The target is an Imm52 family immunity protein from Pseudomonas agarici, or possibly one domain of it: MITIQIDVEIPMSALSPEEGYARIDKIIKKMATVHPSFSDWFGGLNNADDKFVSFRQRKSFIERLKLSIDKGYEHEGVTVRATTDGDVDGPEKEGCATIWISPTSGFLRIDIWHPLEAFGPEETTRICKEILCMVVKIEHASFAYVDVIARIKNHKSPKTFKRIFATFPHRKCLGWMAFVPKIVTAEQLPLAAELINIPKKGTIIVAVNDPFDLTNMAHIRRTNEIEMDMVDLDLLPLTDPSFL

The starting design is a 74-residue minibinder: EEEEFIKEIMKYYIERVAREKNSSDLVHLLRFYLKNDDDDRLIEFLFYVEKEMSDDEEIKKIVKKFYEIIEKRR

Predicted structure:
Amino acid sequence: MITIQIDVEIPMSALSPEEGYARIDKIIKKMATVHPSFSDWFGGLNNADDKFVSFRQRKSFIERLKLSIDKGYEHEGVTVRATTDGDVDGPEKEGCATIWISPTSGFLRIDIWHPLEAFGPEETTRICKEILCMVVKIEHASFAYVDVIARIKNHKSPKTFKRIFATFPHRKCLGWMAFVPKIVTAEQLPLAAELINIPKKGTIIVAVNDPFDLTNMAHIRRTNEIEMDMVDLDLLPLTDPSFL
Amino acid sequence: EEEEFIKEIMKYYIERVAREKNSSDLVHLLRFYLKNDDDDRLIEFLFYVEKEMSDDEEIKKIVKKFYEIIEKRR
Repeated sequence: MITIQIDVEIPMSALSPEEGYARIDKIIKKMATVHPSFSDWFGGLNNADDKFVSFRQRKSFIERLKLSIDKGYEHEGVTVRATTDGDVDGPEKEGCATIWISPTSGFLRIDIWHPLEAFGPEETTRICKEILCMVVKIEHASFAYVDVIARIKNHKSPKTFKRIFATFPHRKCLGWMAFVPKIVTAEQLPLAAELINIPKKGTIIVAVNDPFDLTNMAHIRRTNEIEMDMVDLDLLPLTDPSFL
Repeated sequence: EEEEFIKEIMKYYIERVAREKNSSDLVHLLRFYLKNDDDDRLIEFLFYVEKEMSDDEEIKKIVKKFYEIIEKRR
């Protein structure tokens, strides 16, 4: 069983609740076109006793966003979270997605829970590619990548490619697939399974065309080899500028 | 198997330092291990770098500095 984690680096900005709602609304509408499971979204949980608010109930959802930032932090903009699992008691529903955008912190994250069980391997691969393509078309991403979260034998906690296999742990990593804001050719990255051009935005680099498997050393080694080529092309930025 | 993987990574770092004449990524990696209290990986890389780049005076200074930091922490 795996969880897909799609991490997107976006410009930092402070958004009002209304602006944050509008921003995530664009993404949610496009998510519905990727798969019917991503049609209905819920959120607005601030306290343990709260019930979900449907994202389609704009006024109610925005009121929940206003309450979430009423902590006296002048410089914090809104953070918006939503899920397709409207049942508070069942967060691990197979094929559910969560989205988390924090413009103040400059990140967007989309998780998909147990997609192999819900959709199978071919649909999972298609869904990940389409979501990554859609997000980098909508957002001004400086980098994005897809990782997998899995339990690995002899490890106490779930692990990701970034945590235990990244060739350069001090840099961004490729994982299963990544977006870079540059034009990249097959001649430059001959080991990539696929390169997807996003006009006026950049390139999606796909390491393998099967669900990324942290127990498959062929996947890991191929990804490491591509990362070596990527760092030589200056495609893997440092994760902490203070290390400069 | 994991040990072999680590050695492949060390080889790529050394080849990259030599090819680009730039130790920046090596220094960042060493600082990353130090910041995360991964002294075993840090010592392993320092030993390998010291062995493979023994004729580079700048690298020798870097290695010595990190060994001194590790010794102080132990």

The site on the target includes a helical stretch from Met217 to Asp232, a segment from Lys159 to Arg171, and a loop from Leu238 to Leu244. The binder meets it with helices 1 and 2. All structures and changes in binding here are computed, not measured. Each variant is built from and compared with the reference, meaning the best design so far.

What consequence does Ile9 to Met have for binding to the target? Predicted binding becomes weaker. Ile9, in binder helix 1, only grazes target Thr167, and with Met the binder has no reliable placement. So faint a contact does not explain the loss. Ile9 stays.

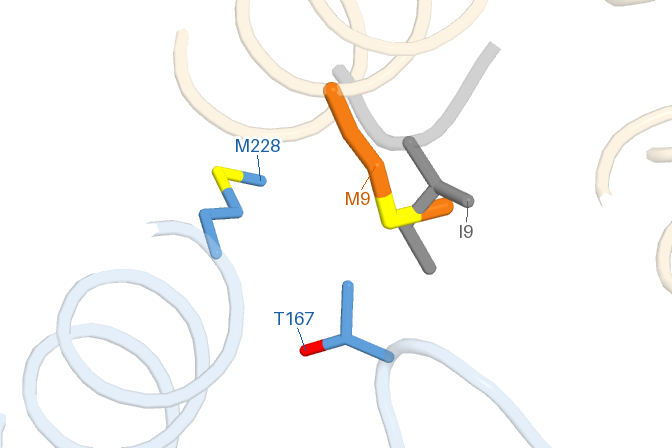
Ile9 to Met near target Thr167 and Met228, with the old side chain gray, the new one orange and target residues blue. Each close-up shows one of several predicted models, with close polar atoms joined by dashes; the discussion ignores those that don't recur across predictions.

Would the Tyr12 to Lys variant bind less well than the reference? Yes, it is predicted to bind far less well. Tyr12 in helix 1 rests against target Met228, and the variant cannot be positioned with confidence. In this setting, trading a broad ring for a flexible, charged chain may remove needed packing.

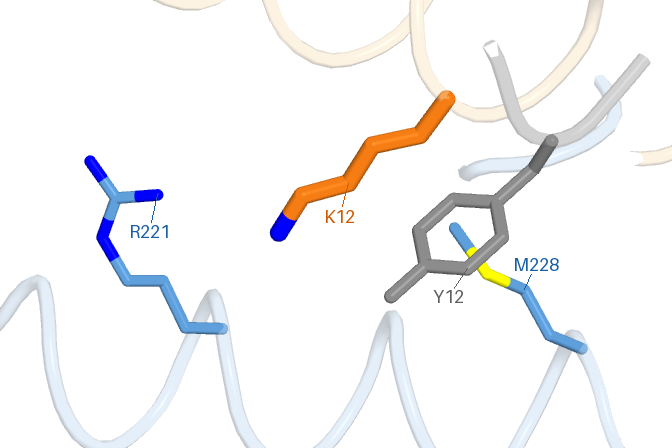
Tyr12 to Lys, beside target Arg221 and Met228.

Does the Phe32 to Leu variant bind more tightly than the reference? No; computed binding is much weaker. Phe32 in helix 2 lies against target Pro169 and His170, and no dependable complex emerges with Leu. Aromatic rings pair well with proline and histidine, which suggests that hydrophobicity alone is not enough here.

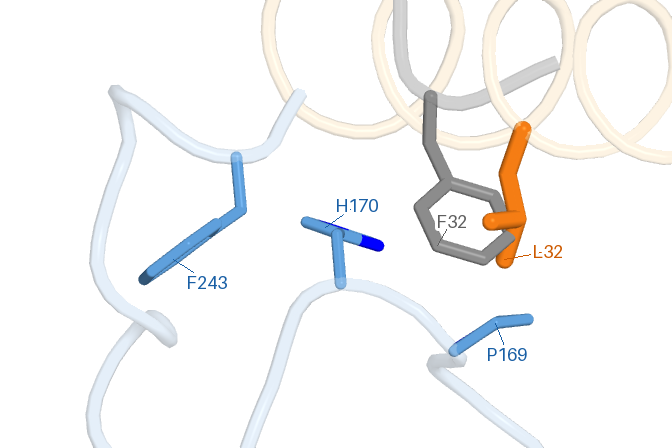
Phe32 to Leu, with target Pro169, His170 and Phe243.

What do His28 to Tyr and Lys35 to Met together do to binding? It is expected to weaken. In helix 2, His28 nestles among target His170, Leu238, Phe243 and Leu244 and hydrogen bonds to the Phe243 backbone. Binder Lys35 touches that same phenylalanine and forms a salt bridge with target Asp240, which neutral Met cannot do. The variant's placement is uncertain, and neither mutation can be blamed alone.

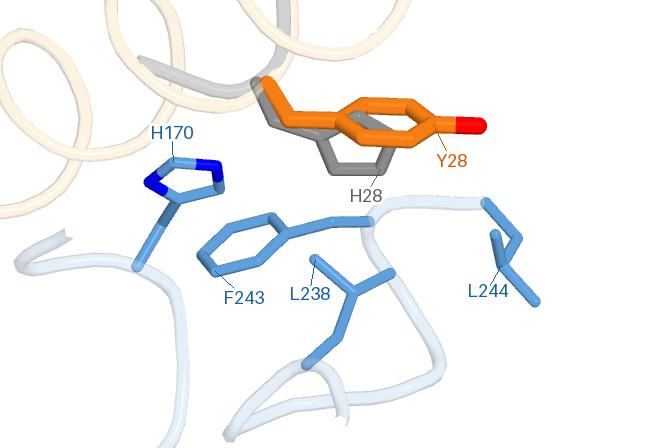
His28 to Tyr, among target His170, Leu238, Phe243 and Leu244.

Would a variant with His28 to Leu and Arg31 to Lys bind less well than the reference? Yes, less well, by prediction. Both original helix 2 residues touch target Phe243 and hydrogen bond to its backbone. Leu has no polar side chain and Lys offers fewer hydrogen-bonding options than Arg, so the hold on this loop may suffer, though there is no trustworthy structure to confirm it.

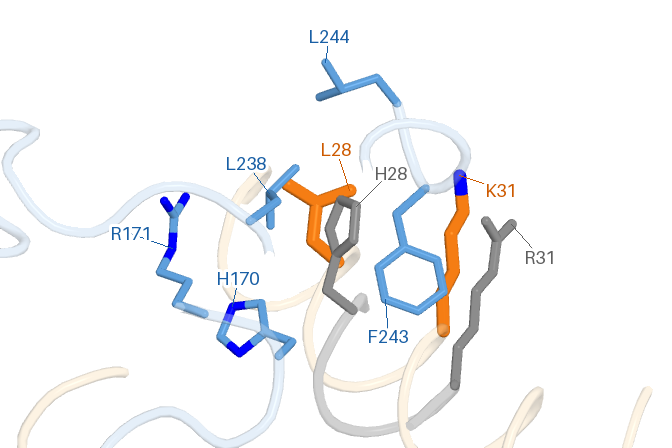
His28 to Leu and Arg31 to Lys, near target His170, Arg171, Leu238, Phe243 and Leu244.

Does combining Asp25 to His with Lys35 to Met give tighter binding than the reference? No; modelled binding is much weaker, with no well-defined complex. Asp25 in helix 2 hydrogen bonds to target His170 and pairs with the charge of target Arg171. The mutations remove the binder's charged partners for both Arg171 and Asp240, a plausible cost that cannot be divided between them.

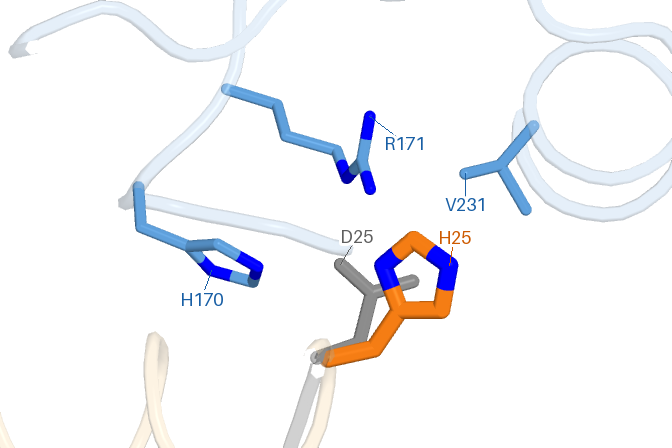
Asp25 to His, with the variant laid onto the earlier design's pose beside target His170, Arg171 and Val231.

What consequence does Tyr12 to Leu have for binding? Predicted binding falls sharply, and the binder finds no convincing position. Leu is hydrophobic, yet like Lys it fails as a lone replacement. The starting interface seems to depend on how the tyrosine ring meets target Met228.

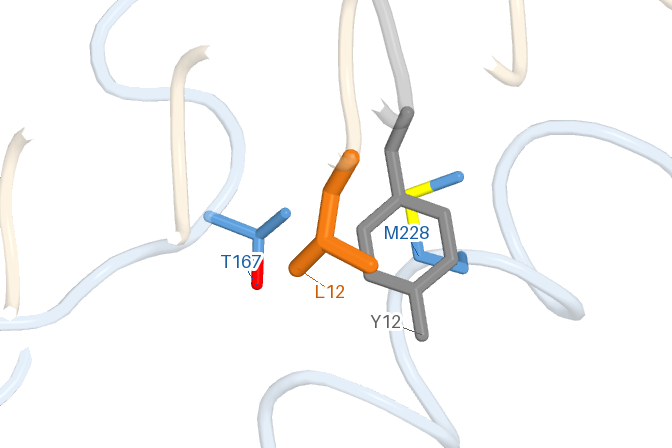
Tyr12 to Leu, with target Thr167 and Met228.

Would the His28 to Phe variant bind less well than the reference? Yes, it is expected to, so the starting design remains the reference. Phe keeps a ring but cannot supply a side-chain hydrogen bond to the backbone of target Phe243. That may matter, although the variant's own contacts are unresolved.

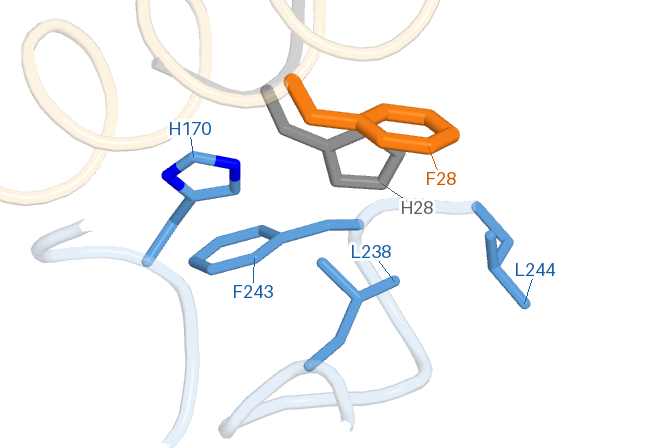
His28 to Phe, among target His170, Leu238, Phe243 and Leu244.

Does a variant with Tyr12 to Lys and His28 to Arg bind more tightly than the reference? Yes, it is predicted to bind far more tightly, and it becomes the reference. Arg28 keeps the contact with target Leu238 and the hydrogen bond to the Phe243 backbone, despite the like charge of target Arg171 nearby. Lys12 gives up the packing against target Met228 and sits near Arg221, also positive.

Other helix 1 contacts rearrange: Glu2 reaches target Ile164, Phe5 trades target Asn224 for Met217, Ile9 takes up Asn224, and Tyr13 leaves target His170 and the Thr167 backbone. Since Lys12 alone does badly, Arg28 makes the difference in this pair, perhaps because its long, hydrogen-donating chain holds the loop while the binder resettles. Whether Lys12 helps alongside it is unknown.

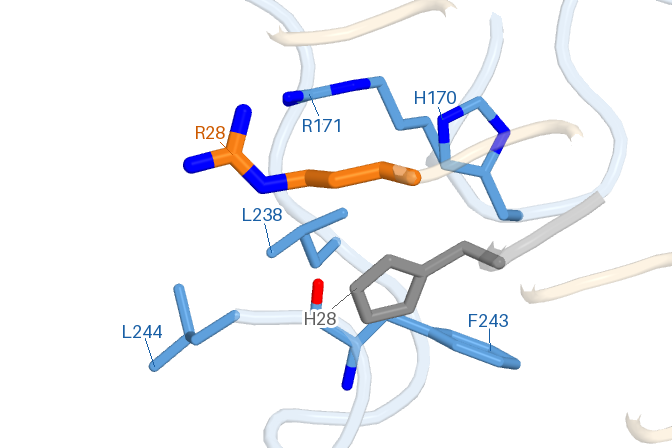
His28 to Arg, with target His170, Arg171, Leu238, Phe243 and Leu244.

What does Phe45 to Leu do to binding? Computed binding becomes stronger, and this variant is now the reference. Position 45, in binder helix 3, makes no lasting target contact with either side chain. Elsewhere, binder Glu2 switches from target Ile164 to Phe165, Phe5 adds target Arg221, and Lys12 leans on target Glu225. The effect is presumably indirect, perhaps through how the binder's helices fit together.

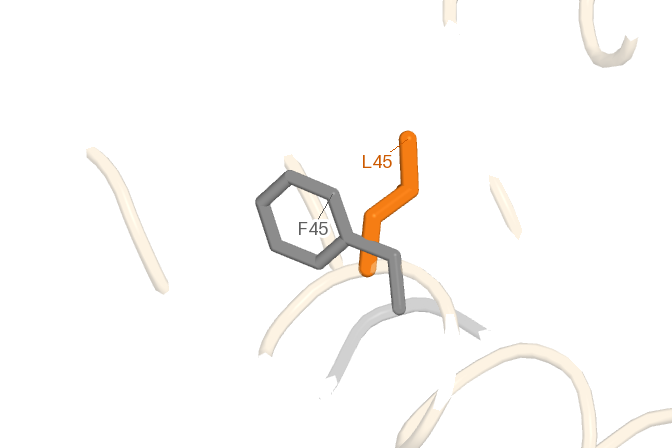
Phe45 to Leu, with no target residue close enough to be drawn.

Would a variant with Tyr13 to Phe and Phe32 to Tyr bind less well than the reference? Yes, far less well in the prediction. Phe13 in helix 1 keeps target Phe168 but loses Met228, while Tyr32 retains target Pro169, His170 and Phe243. Among other shifts, binder Glu2 exchanges target Lys159 and Phe165 for a hydrogen bond to His155, and Phe5 loses target Arg221. Helix 1 appears disturbed, but neither mutation is tested alone.

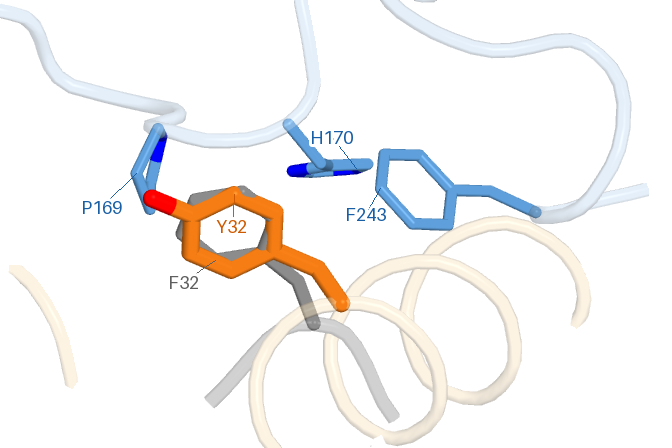
Phe32 to Tyr, against target Pro169, His170 and Phe243.

Does pairing Ile9 to Met with Asp25 to Glu make binding tighter than in the reference? No; predicted binding is weaker. Met9 still touches target Asn224. Glu25 preserves the hydrogen bond to target His170 and the salt bridge with Arg171, though its packing moves from the former to the latter. Binder Glu2 loses its salt bridge with target Lys159. These modest changes do not single out a cause.

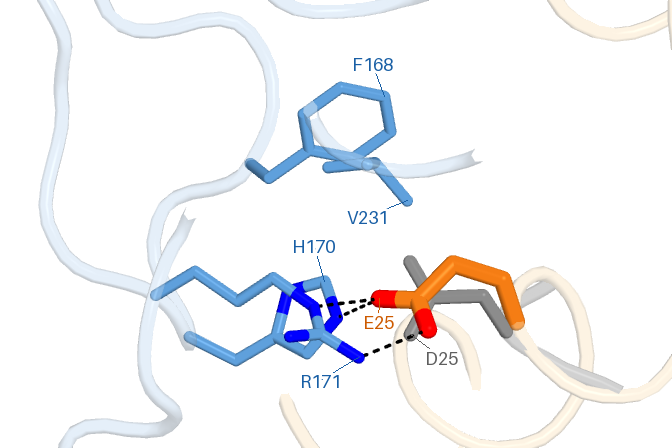
Asp25 to Glu, near target Phe168, His170, Arg171 and Val231.

What consequence does Glu2 to Lys have for binding? Modelled binding weakens. At the start of helix 1, Glu2 forms a salt bridge with target Lys159 and touches Phe165, whereas Lys2 only meets target Ile164. Reversing the charge probably forfeits a useful attraction.

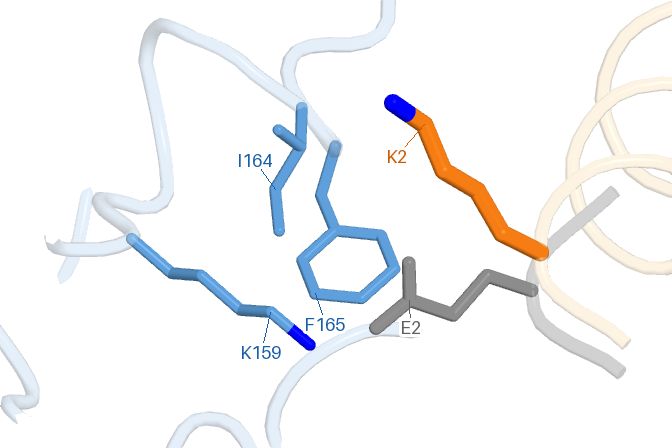
Glu2 to Lys, with target Lys159, Ile164 and Phe165.

Would a variant with Phe32 to Tyr and Arg41 to Glu bind less well than the reference? No, it is predicted to bind about as well, and the reference stays. Tyr32 keeps target Pro169, His170 and Phe243, and position 41 in helix 3 has no stable target contact either way. Binder Met10 gains target Thr167, while Lys12 loses packing against target Glu225 and Met228, and Arg31 its hydrogen bond to the target Ser242 backbone. Tyr32 thus seems tolerable, casting suspicion on Phe13 in the earlier pair.

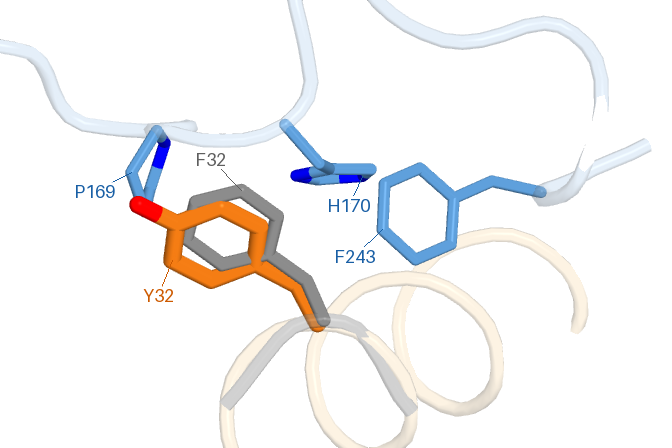
Phe32 to Tyr, beside target Pro169, His170 and Phe243.

Does the Phe5 to Arg variant bind more tightly than the reference? No; expected binding is much weaker. Phe5 in helix 1 sits among target Phe165, Met217, Ile220 and Arg221. Arg5 hydrogen bonds to target Asn224 but loses Ile220 and Arg221, and binder Glu2, Lys12 and Tyr13 also shed contacts. A positive charge probably suits this largely hydrophobic patch poorly, especially next to Arg221.

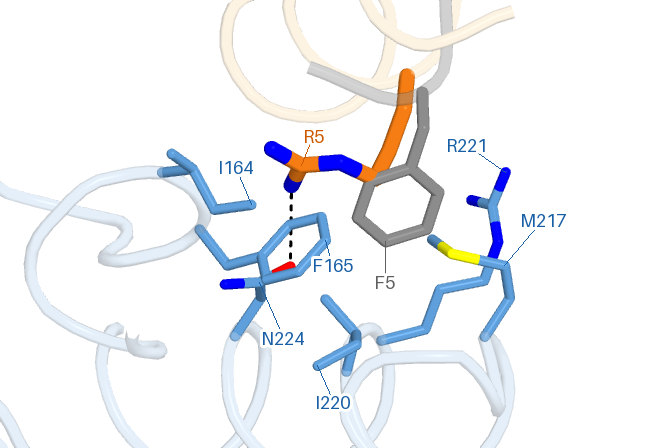
Phe5 to Arg, among target Ile164, Phe165, Met217, Ile220, Arg221 and Asn224.

The best design carries Tyr12 to Lys, His28 to Arg and Phe45 to Leu, and is predicted to bind far better than the start: EEEEFIKEIMKKYIERVAREKNSSDLVRLLRFYLKNDDDDRLIELLFYVEKEMSDDEEIKKIVKKFYEIIEKRR

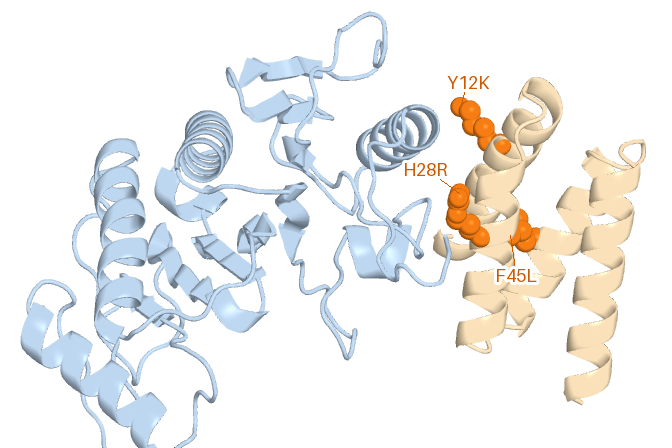
The final complex, with the target pale blue, the binder pale orange and side chains that differ from the start as orange spheres.

On binder helix 1, the predictions favor an acid at position 2 for target Lys159, a hydrophobic ring at 5, and probably Tyr at 13 for target Phe168 and Met228. Binder Glu8, Lys12 and Arg16 complement the charges along the target helix. On helix 2, they favor an aromatic ring at 32 over target Pro169 and His170, and Arg at 28, in company with Lys12, reaching the target Phe243 backbone. Binder Asp25, Arg31 and Lys35 look worth keeping for their polar contacts, though that evidence comes from paired mutations. Away from the interface, Leu is preferred to Phe at 45. The predictions discourage positive charge at 2 or 5, Leu at 32, Phe at 28, and replacing Tyr12 on its own.